# Antibody Fv design against a DUF4826 family protein from Alphaproteobacteria

Target sequence: MDEDEQKFELWCDHQRQGVVDYLGRQRLAHGEVGEWPAWDVYPHAALWAVESLKRPGFVGWWAISGDDVPNDYVTCGPQRHPREALRDIGNRWLAAAVALLDGRQPEGFTLALPDALPQADLAPLLSLRGGMLLSMADDDDMWREEP

Starting Fv, numbered sequentially along each chain: VH: QVQLTESGPGLVAPSQSLSITCTVSGFDFTPEFDHWVRQPPGKGLEWLVVIGFFGNKYYNSALKSRLSISKDNSKSQVFLKMNSLQTDDTAMYYCARNWIKAYWGQGTTLTVSS VL: DIELTQSPATLSVTPGDSVSLSCRASQSMSKSLHWYQQKSHESPRLLIKYPDKLKSGIPSRFSGSGSGTDFTLSINSVETEDFGMYFCQQPSPRRTTFGGGTKLEIK

Structure prediction before any mutation:
Amino acid sequence: MDEDEQKFELWCDHQRQGVVDYLGRQRLAHGEVGEWPAWDVYPHAALWAVESLKRPGFVGWWAISGDDVPNDYVTCGPQRHPREALRDIGNRWLAAAVALLDGRQPEGFTLALPDALPQADLAPLLSLRGGMLLSMADDDDMWREEP
Amino acid sequence: QVQLTESGPGLVAPSQSLSITCTVSGFDFTPEFDHWVRQPPGKGLEWLVVIGFFGNKYYNSALKSRLSISKDNSKSQVFLKMNSLQTDDTAMYYCARNWIKAYWGQGTTLTVSS
Amino acid sequence: DIELTQSPATLSVTPGDSVSLSCRASQSMSKSLHWYQQKSHESPRLLIKYPDKLKSGIPSRFSGSGSGTDFTLSINSVETEDFGMYFCQQPSPRRTTFGGGTKLEIK
């Protein structure tokens, strides 16, 4: 019980540091990354609110991390909601998979690729993980307020 | 400009129930955790309960049987209920919203008279 | 459950002194530990996150350190505006906890 909560907290620390490092490599000028995930399905995926420097205290971007997903980020959409962010990221990954299968480079691609990932494996990975994100975003039960 | 404002009954008899409302204003939607914290006169801060934007709730284990929390996102309100009040529940009650920044209300005093 | 024990309960000092406030956790915890200041008749104010990250607008005489179970808030050369209560906090949403507090008062 306390051990389970400690594991979650340590996972969050590790994932957050990974997000900070990833956004630094992307050269994104940002404020603070949220101390805890705004949304998670521990340990598979988490969404992190990333503060805008232009509007302190407001979410400028959403970053994704987790054991089952690569790092990526998107601009915070008009709904300012993690569900919207999942859809945006999932759709971008599916579009990137299509571009790769067509022999094109994806536009606006911010995904952190594993160094050892063969090029032939990238499009299937993006299709599978992008579909997973959209499936979660479309599952109304995952977003229903608990009593 | 973000403001949190607690409102409650002020004075309650022992064995009755407390209901306090936290109203949040000056704030666009953000993914945040809303907390209730109390402070007995001259004493430290005691965390009571938290509710996340999506309704997930976590309680101080010593008080869980007497506490309930809910919220109405459309009105930007968070509600605390506490049953079976005793005189040692007399305290300042704060709501706080925690995301990247910590925002605290001014507090509302509850007195449980014997 | 996690308990945070702050020591000492009270520090009486003269402005210009340097002080250290201790916070000890009953269990090893992540590095996410907060320090709050509360002046008389005011709500708490966040000073430090991640034991060592000073919030914007907080004077540089404040600093934090520690990990695991032992954390410290240091104030270099106390000023008259620093007197009040100081609380450490384990900020995890699933099990948020405050320490009992340290009162910093003028000698």

All structures and outcomes here are computational predictions, untested by experiment.

## The VH loops

With VH Phe33 to Tyr and VH Trp99 to Asn, the binder is predicted to bind the target more avidly. VH Trp99 packs against target Ala49 and Gly57 to Val59, whereas Asn hydrogen-bonds to the backbone of target Glu35 and Trp36. VH Tyr33 turns a glancing contact with target Pro37 into a backbone hydrogen bond. Pairing with exposed backbone plausibly helps, and both changes enter the incumbent.

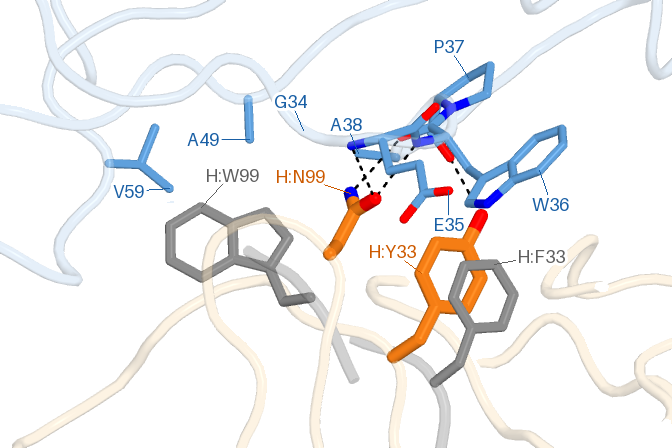
VH Trp99 to Asn and Phe33 to Tyr near target Gly34 to Ala38, with old side chains gray, new ones orange and target residues blue. Only one of the repeated predictions is pictured each time, with dashes for its possible hydrogen bonds; only those that persist from model to model count as bonds in the text.

The predicted effect of VH Pro31 to Phe with VH Asn99 to Tyr is strongly detrimental. VH Phe31 adds packing on target Ala49, but VH Tyr99 makes no stable contact. Losing the asparagine's hydrogen bonds is the likely cost.

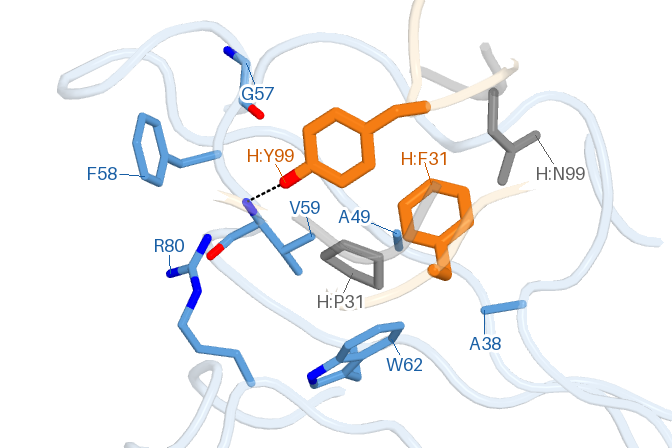
VH Asn99 to Tyr and Pro31 to Phe, with target Ala49, Val59 and Trp62.

Between the incumbent and the VH Phe29 to Asp candidate, neither is predicted to bind better. Phe only grazes the target, while Asp forms a salt bridge with target Arg80 and a hydrogen bond to the Val59 backbone. Burying a charge may cost what these bonds repay, and the change is not kept.

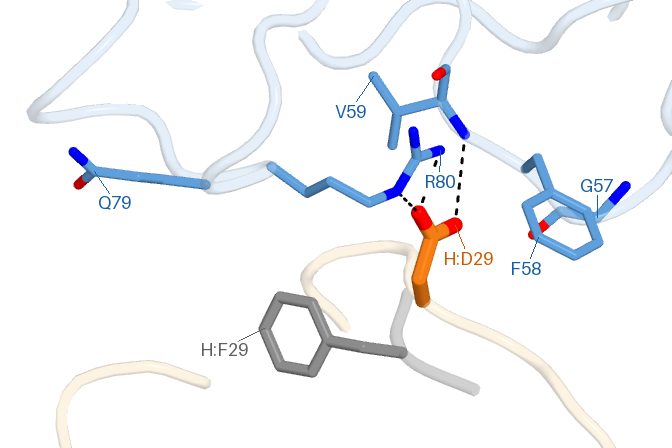
VH Phe29 to Asp beside target Val59 and Arg80.

## Contacts across both chains

Evaluating VH Phe54 to Leu with VL Pro91 to Lys suggests essentially unchanged predicted binding. Leu retains target Trp39 but gives up Ala38, Pro82 and Trp143, while Lys gains a salt bridge with target Glu35. Loss and gain may cancel, and the incumbent stays.

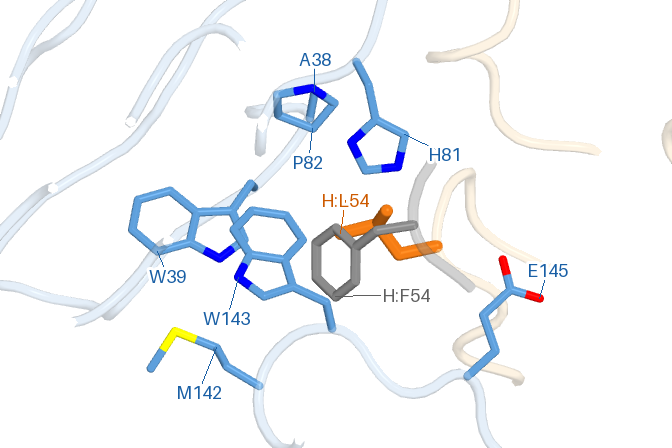
VH Phe54 to Leu near target Trp39, Pro82 and Trp143.

The candidate combining VH Phe29 to Asp and VL Arg95 to Asn is predicted to bind more loosely than the incumbent. VL Arg95 forms salt bridges with target Asp2 and Glu9, which neutral Asn cannot replace. Since the VH change alone is neutral, the lost positive charge is probably responsible, though here VH Asp29 also scarcely reaches target Arg80.

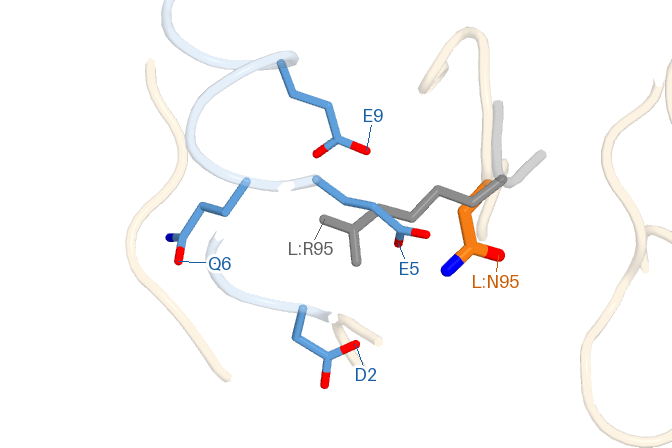
VL Arg95 to Asn facing target Asp2, Glu5 and Glu9.

## CDR-H3 and its surroundings

With VH Phe29 to Val and VH Asn99 to Arg, the binder is expected to bind far less avidly. Val makes no lasting contact. Arg keeps the main-chain bond to target Glu35 but loses the side-chain hydrogen bonds, and VH Tyr33 releases target Pro37. The long side chain seems ill suited to this backbone segment.

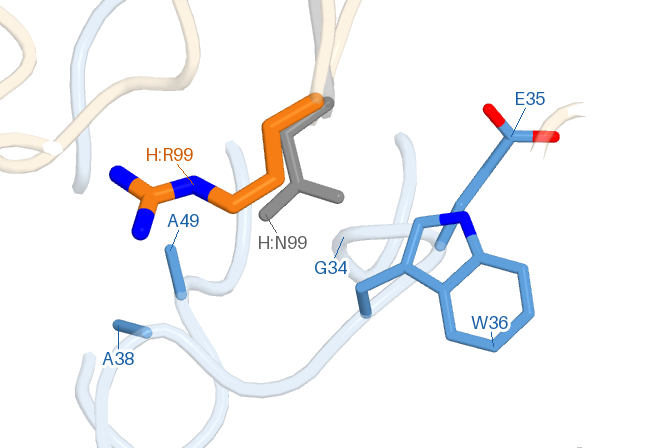
VH Asn99 to Arg along target Gly34 to Trp36.

The modelled effect of VH Phe29 to Leu with VH Asn99 to His is strongly unfavorable. Leu, like Phe, merely brushes target Arg80. His only skims target Gly57, with no bonds to Glu35 or Trp36, suggesting that polarity cannot substitute for asparagine's geometry.

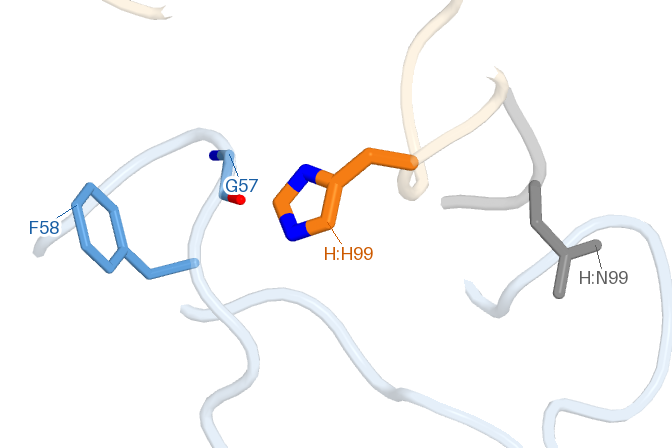
VH Asn99 to His near target Gly57 and Phe58, with the old binder laid onto the new pose.

Of the incumbent and the candidate with VH Ile100 to His and VL Gln90 to His, the incumbent is by far the better predicted binder. Ile packs on target Glu32, Ala49 and Glu51, and Gln hydrogen-bonds to target Glu9. The candidate cannot be placed reliably, so neither histidine can be singled out.

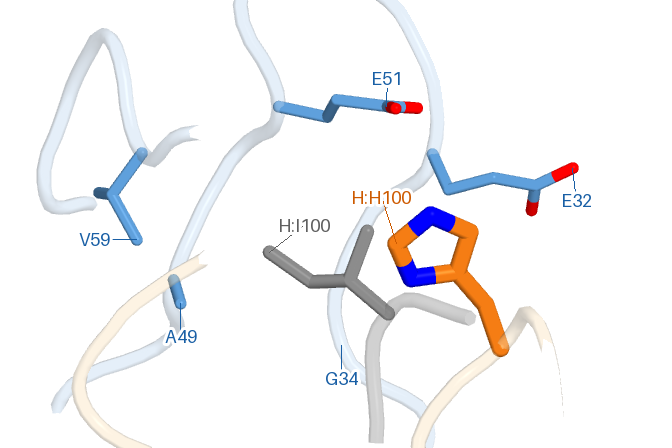
VH Ile100 to His near target Glu32, Ala49 and Glu51, with the candidate laid onto the incumbent's pose.

## Around target Glu9, Glu35 and Trp36

Assessing VH Tyr33 to His with VL Pro93 to Tyr suggests poorer predicted binding. His packs on target Trp36 but lacks the hydrogen bond to Pro37. VL Tyr93 keeps proline's contact with target Trp36 and adds Phe8 and a main-chain bond to Glu9. The missing VH bond may outweigh these gains.

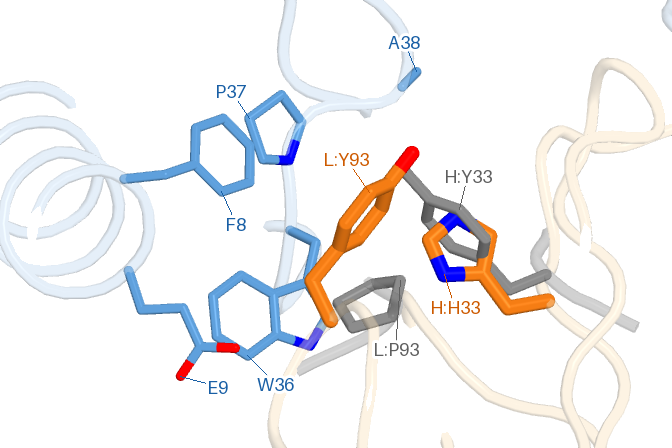
VL Pro93 to Tyr and VH Tyr33 to His, with target Phe8, Glu9, Trp36 and Pro37.

The VL Ser32 to Gly candidate is expected to be a looser binder than the incumbent. Ser hydrogen-bonds to target Glu35 and rests on Trp36. Gly does neither, and nearby CDR-L1 contacts with target Gln6 and Glu9 also vanish, suggesting that the serine helps seat the loop.

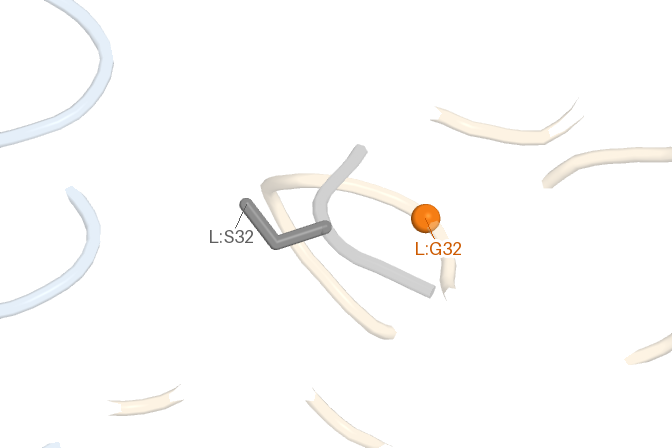
VL Ser32 to Gly, with the old binder laid onto the new pose and no target residue close enough to draw.

With VL Pro93 to Leu, the binder is predicted to bind more avidly, and this candidate becomes the incumbent. Leu preserves the packing on target Trp36 and, unlike proline, has a backbone NH, which probably accounts for its new hydrogen bond to target Glu9. VH Phe54 also gains a main-chain bond with target Glu146.

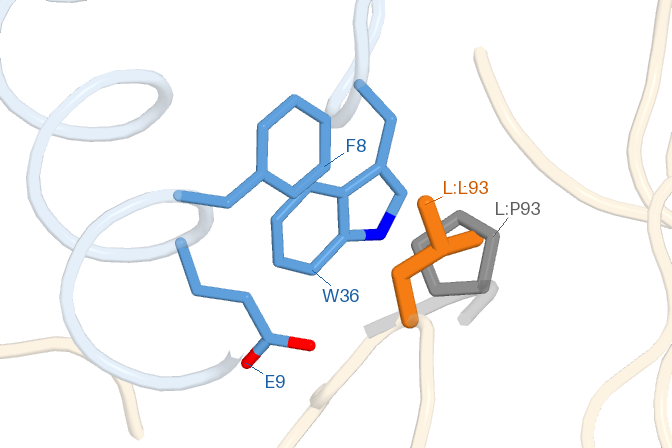
VL Pro93 to Leu beside target Phe8, Glu9 and Trp36.

The computed effect of VH Thr30 to Ile with VL Tyr50 to Trp is neutral. Ile packs on target Val59 as Thr does. Trp stays against target Arg16 but trades the hydrogen bond to it for packing on Glu35. The exchange appears even, and neither change is kept.

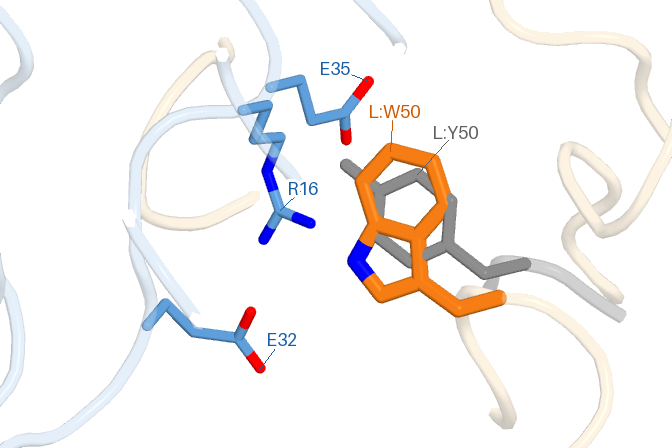
VL Tyr50 to Trp near target Arg16 and Glu35.

Of the incumbent and the candidate with VH Pro31 to Met and VL Leu93 to Val, the incumbent is predicted to bind much better. Met exchanges target Ala38 for Trp62. Val keeps leucine's contacts and adds packing on target Phe8, Glu9 and Cys12. Although a salt bridge from VL Lys55 to target Glu32 is lost, the contacts do not explain so large a drop.

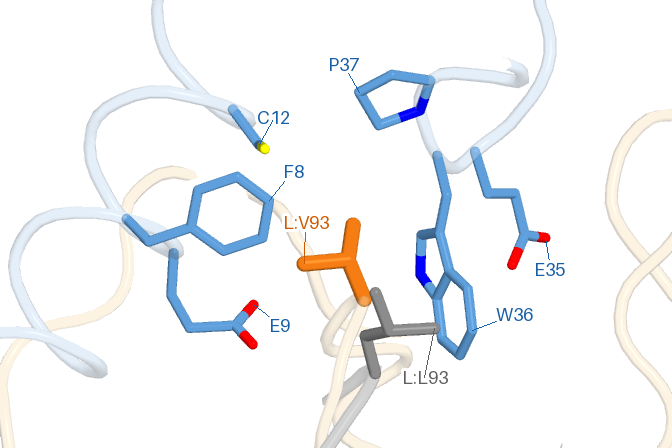
VL Leu93 to Val among target Phe8, Glu9, Cys12 and Trp36.

Evaluating VH Asn56 to Arg with VL Arg94 to Ser suggests better predicted binding, and both changes are kept. Where Asn has no stable contact, VH Arg56 packs on target Phe8 and forms a salt bridge with Asp40. VL Ser94 retains the packing on target Glu5 and the main-chain bond to Glu9, adding a side-chain bond to the latter. Either change could underlie the gain.

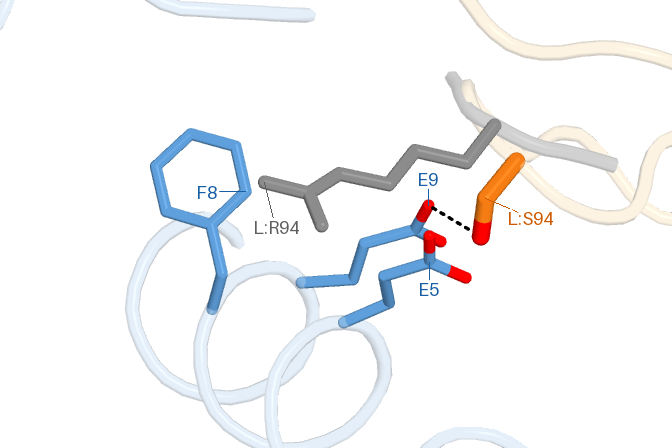
VL Arg94 to Ser beside target Glu5, Phe8 and Glu9.

## The interface as a whole

The best design carries VH Tyr33, Arg56 and Asn99 with VL Leu93 and Ser94. Its interface is modelled with confidence, and it is predicted to bind far better than the starting Fv.

Final sequence: VH: QVQLTESGPGLVAPSQSLSITCTVSGFDFTPEYDHWVRQPPGKGLEWLVVIGFFGRKYYNSALKSRLSISKDNSKSQVFLKMNSLQTDDTAMYYCARNNIKAYWGQGTTLTVSS VL: DIELTQSPATLSVTPGDSVSLSCRASQSMSKSLHWYQQKSHESPRLLIKYPDKLKSGIPSRFSGSGSGTDFTLSINSVETEDFGMYFCQQPSLSRTTFGGGTKLEIK

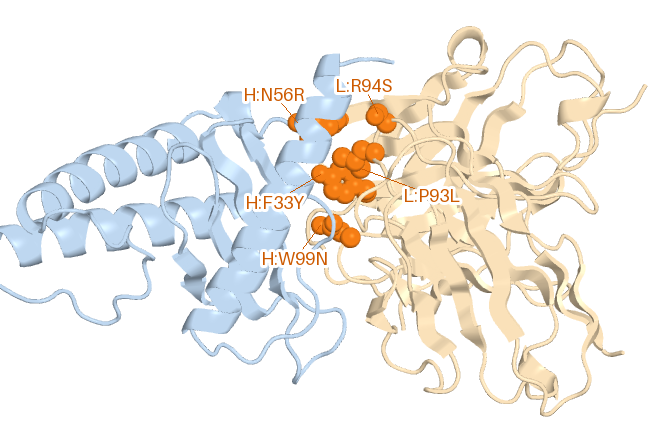
The final complex, with the target pale blue, the binder pale orange and side chains that differ from the start as orange spheres.

The predictions favor hydrogen bonds to the target backbone from Glu35 to Pro37, supplied by a compact Asn at VH 99 and Tyr at VH 33. Beside them, VH Ile100 provides nonpolar packing on target Ala49.

At target Glu9, they favor hydrogen-bond donors and positive charge: the backbone of VL Leu93, the hydroxyl of VL Ser94 and VL Arg95. The target's acidic Asp40 pairs with VH Arg56, and VL 32 is better served by a small polar Ser than by Gly.

Extra contacts at VH 29 or VL 50 bring no predicted benefit. The predictions argue against Tyr, Arg or His at VH 99, His at VH 33, Asn at VL 95, Phe or Met in place of VH Pro31, Val at VL 93, and histidines at VH 100 and VL 90 together, although each is seen only alongside another change.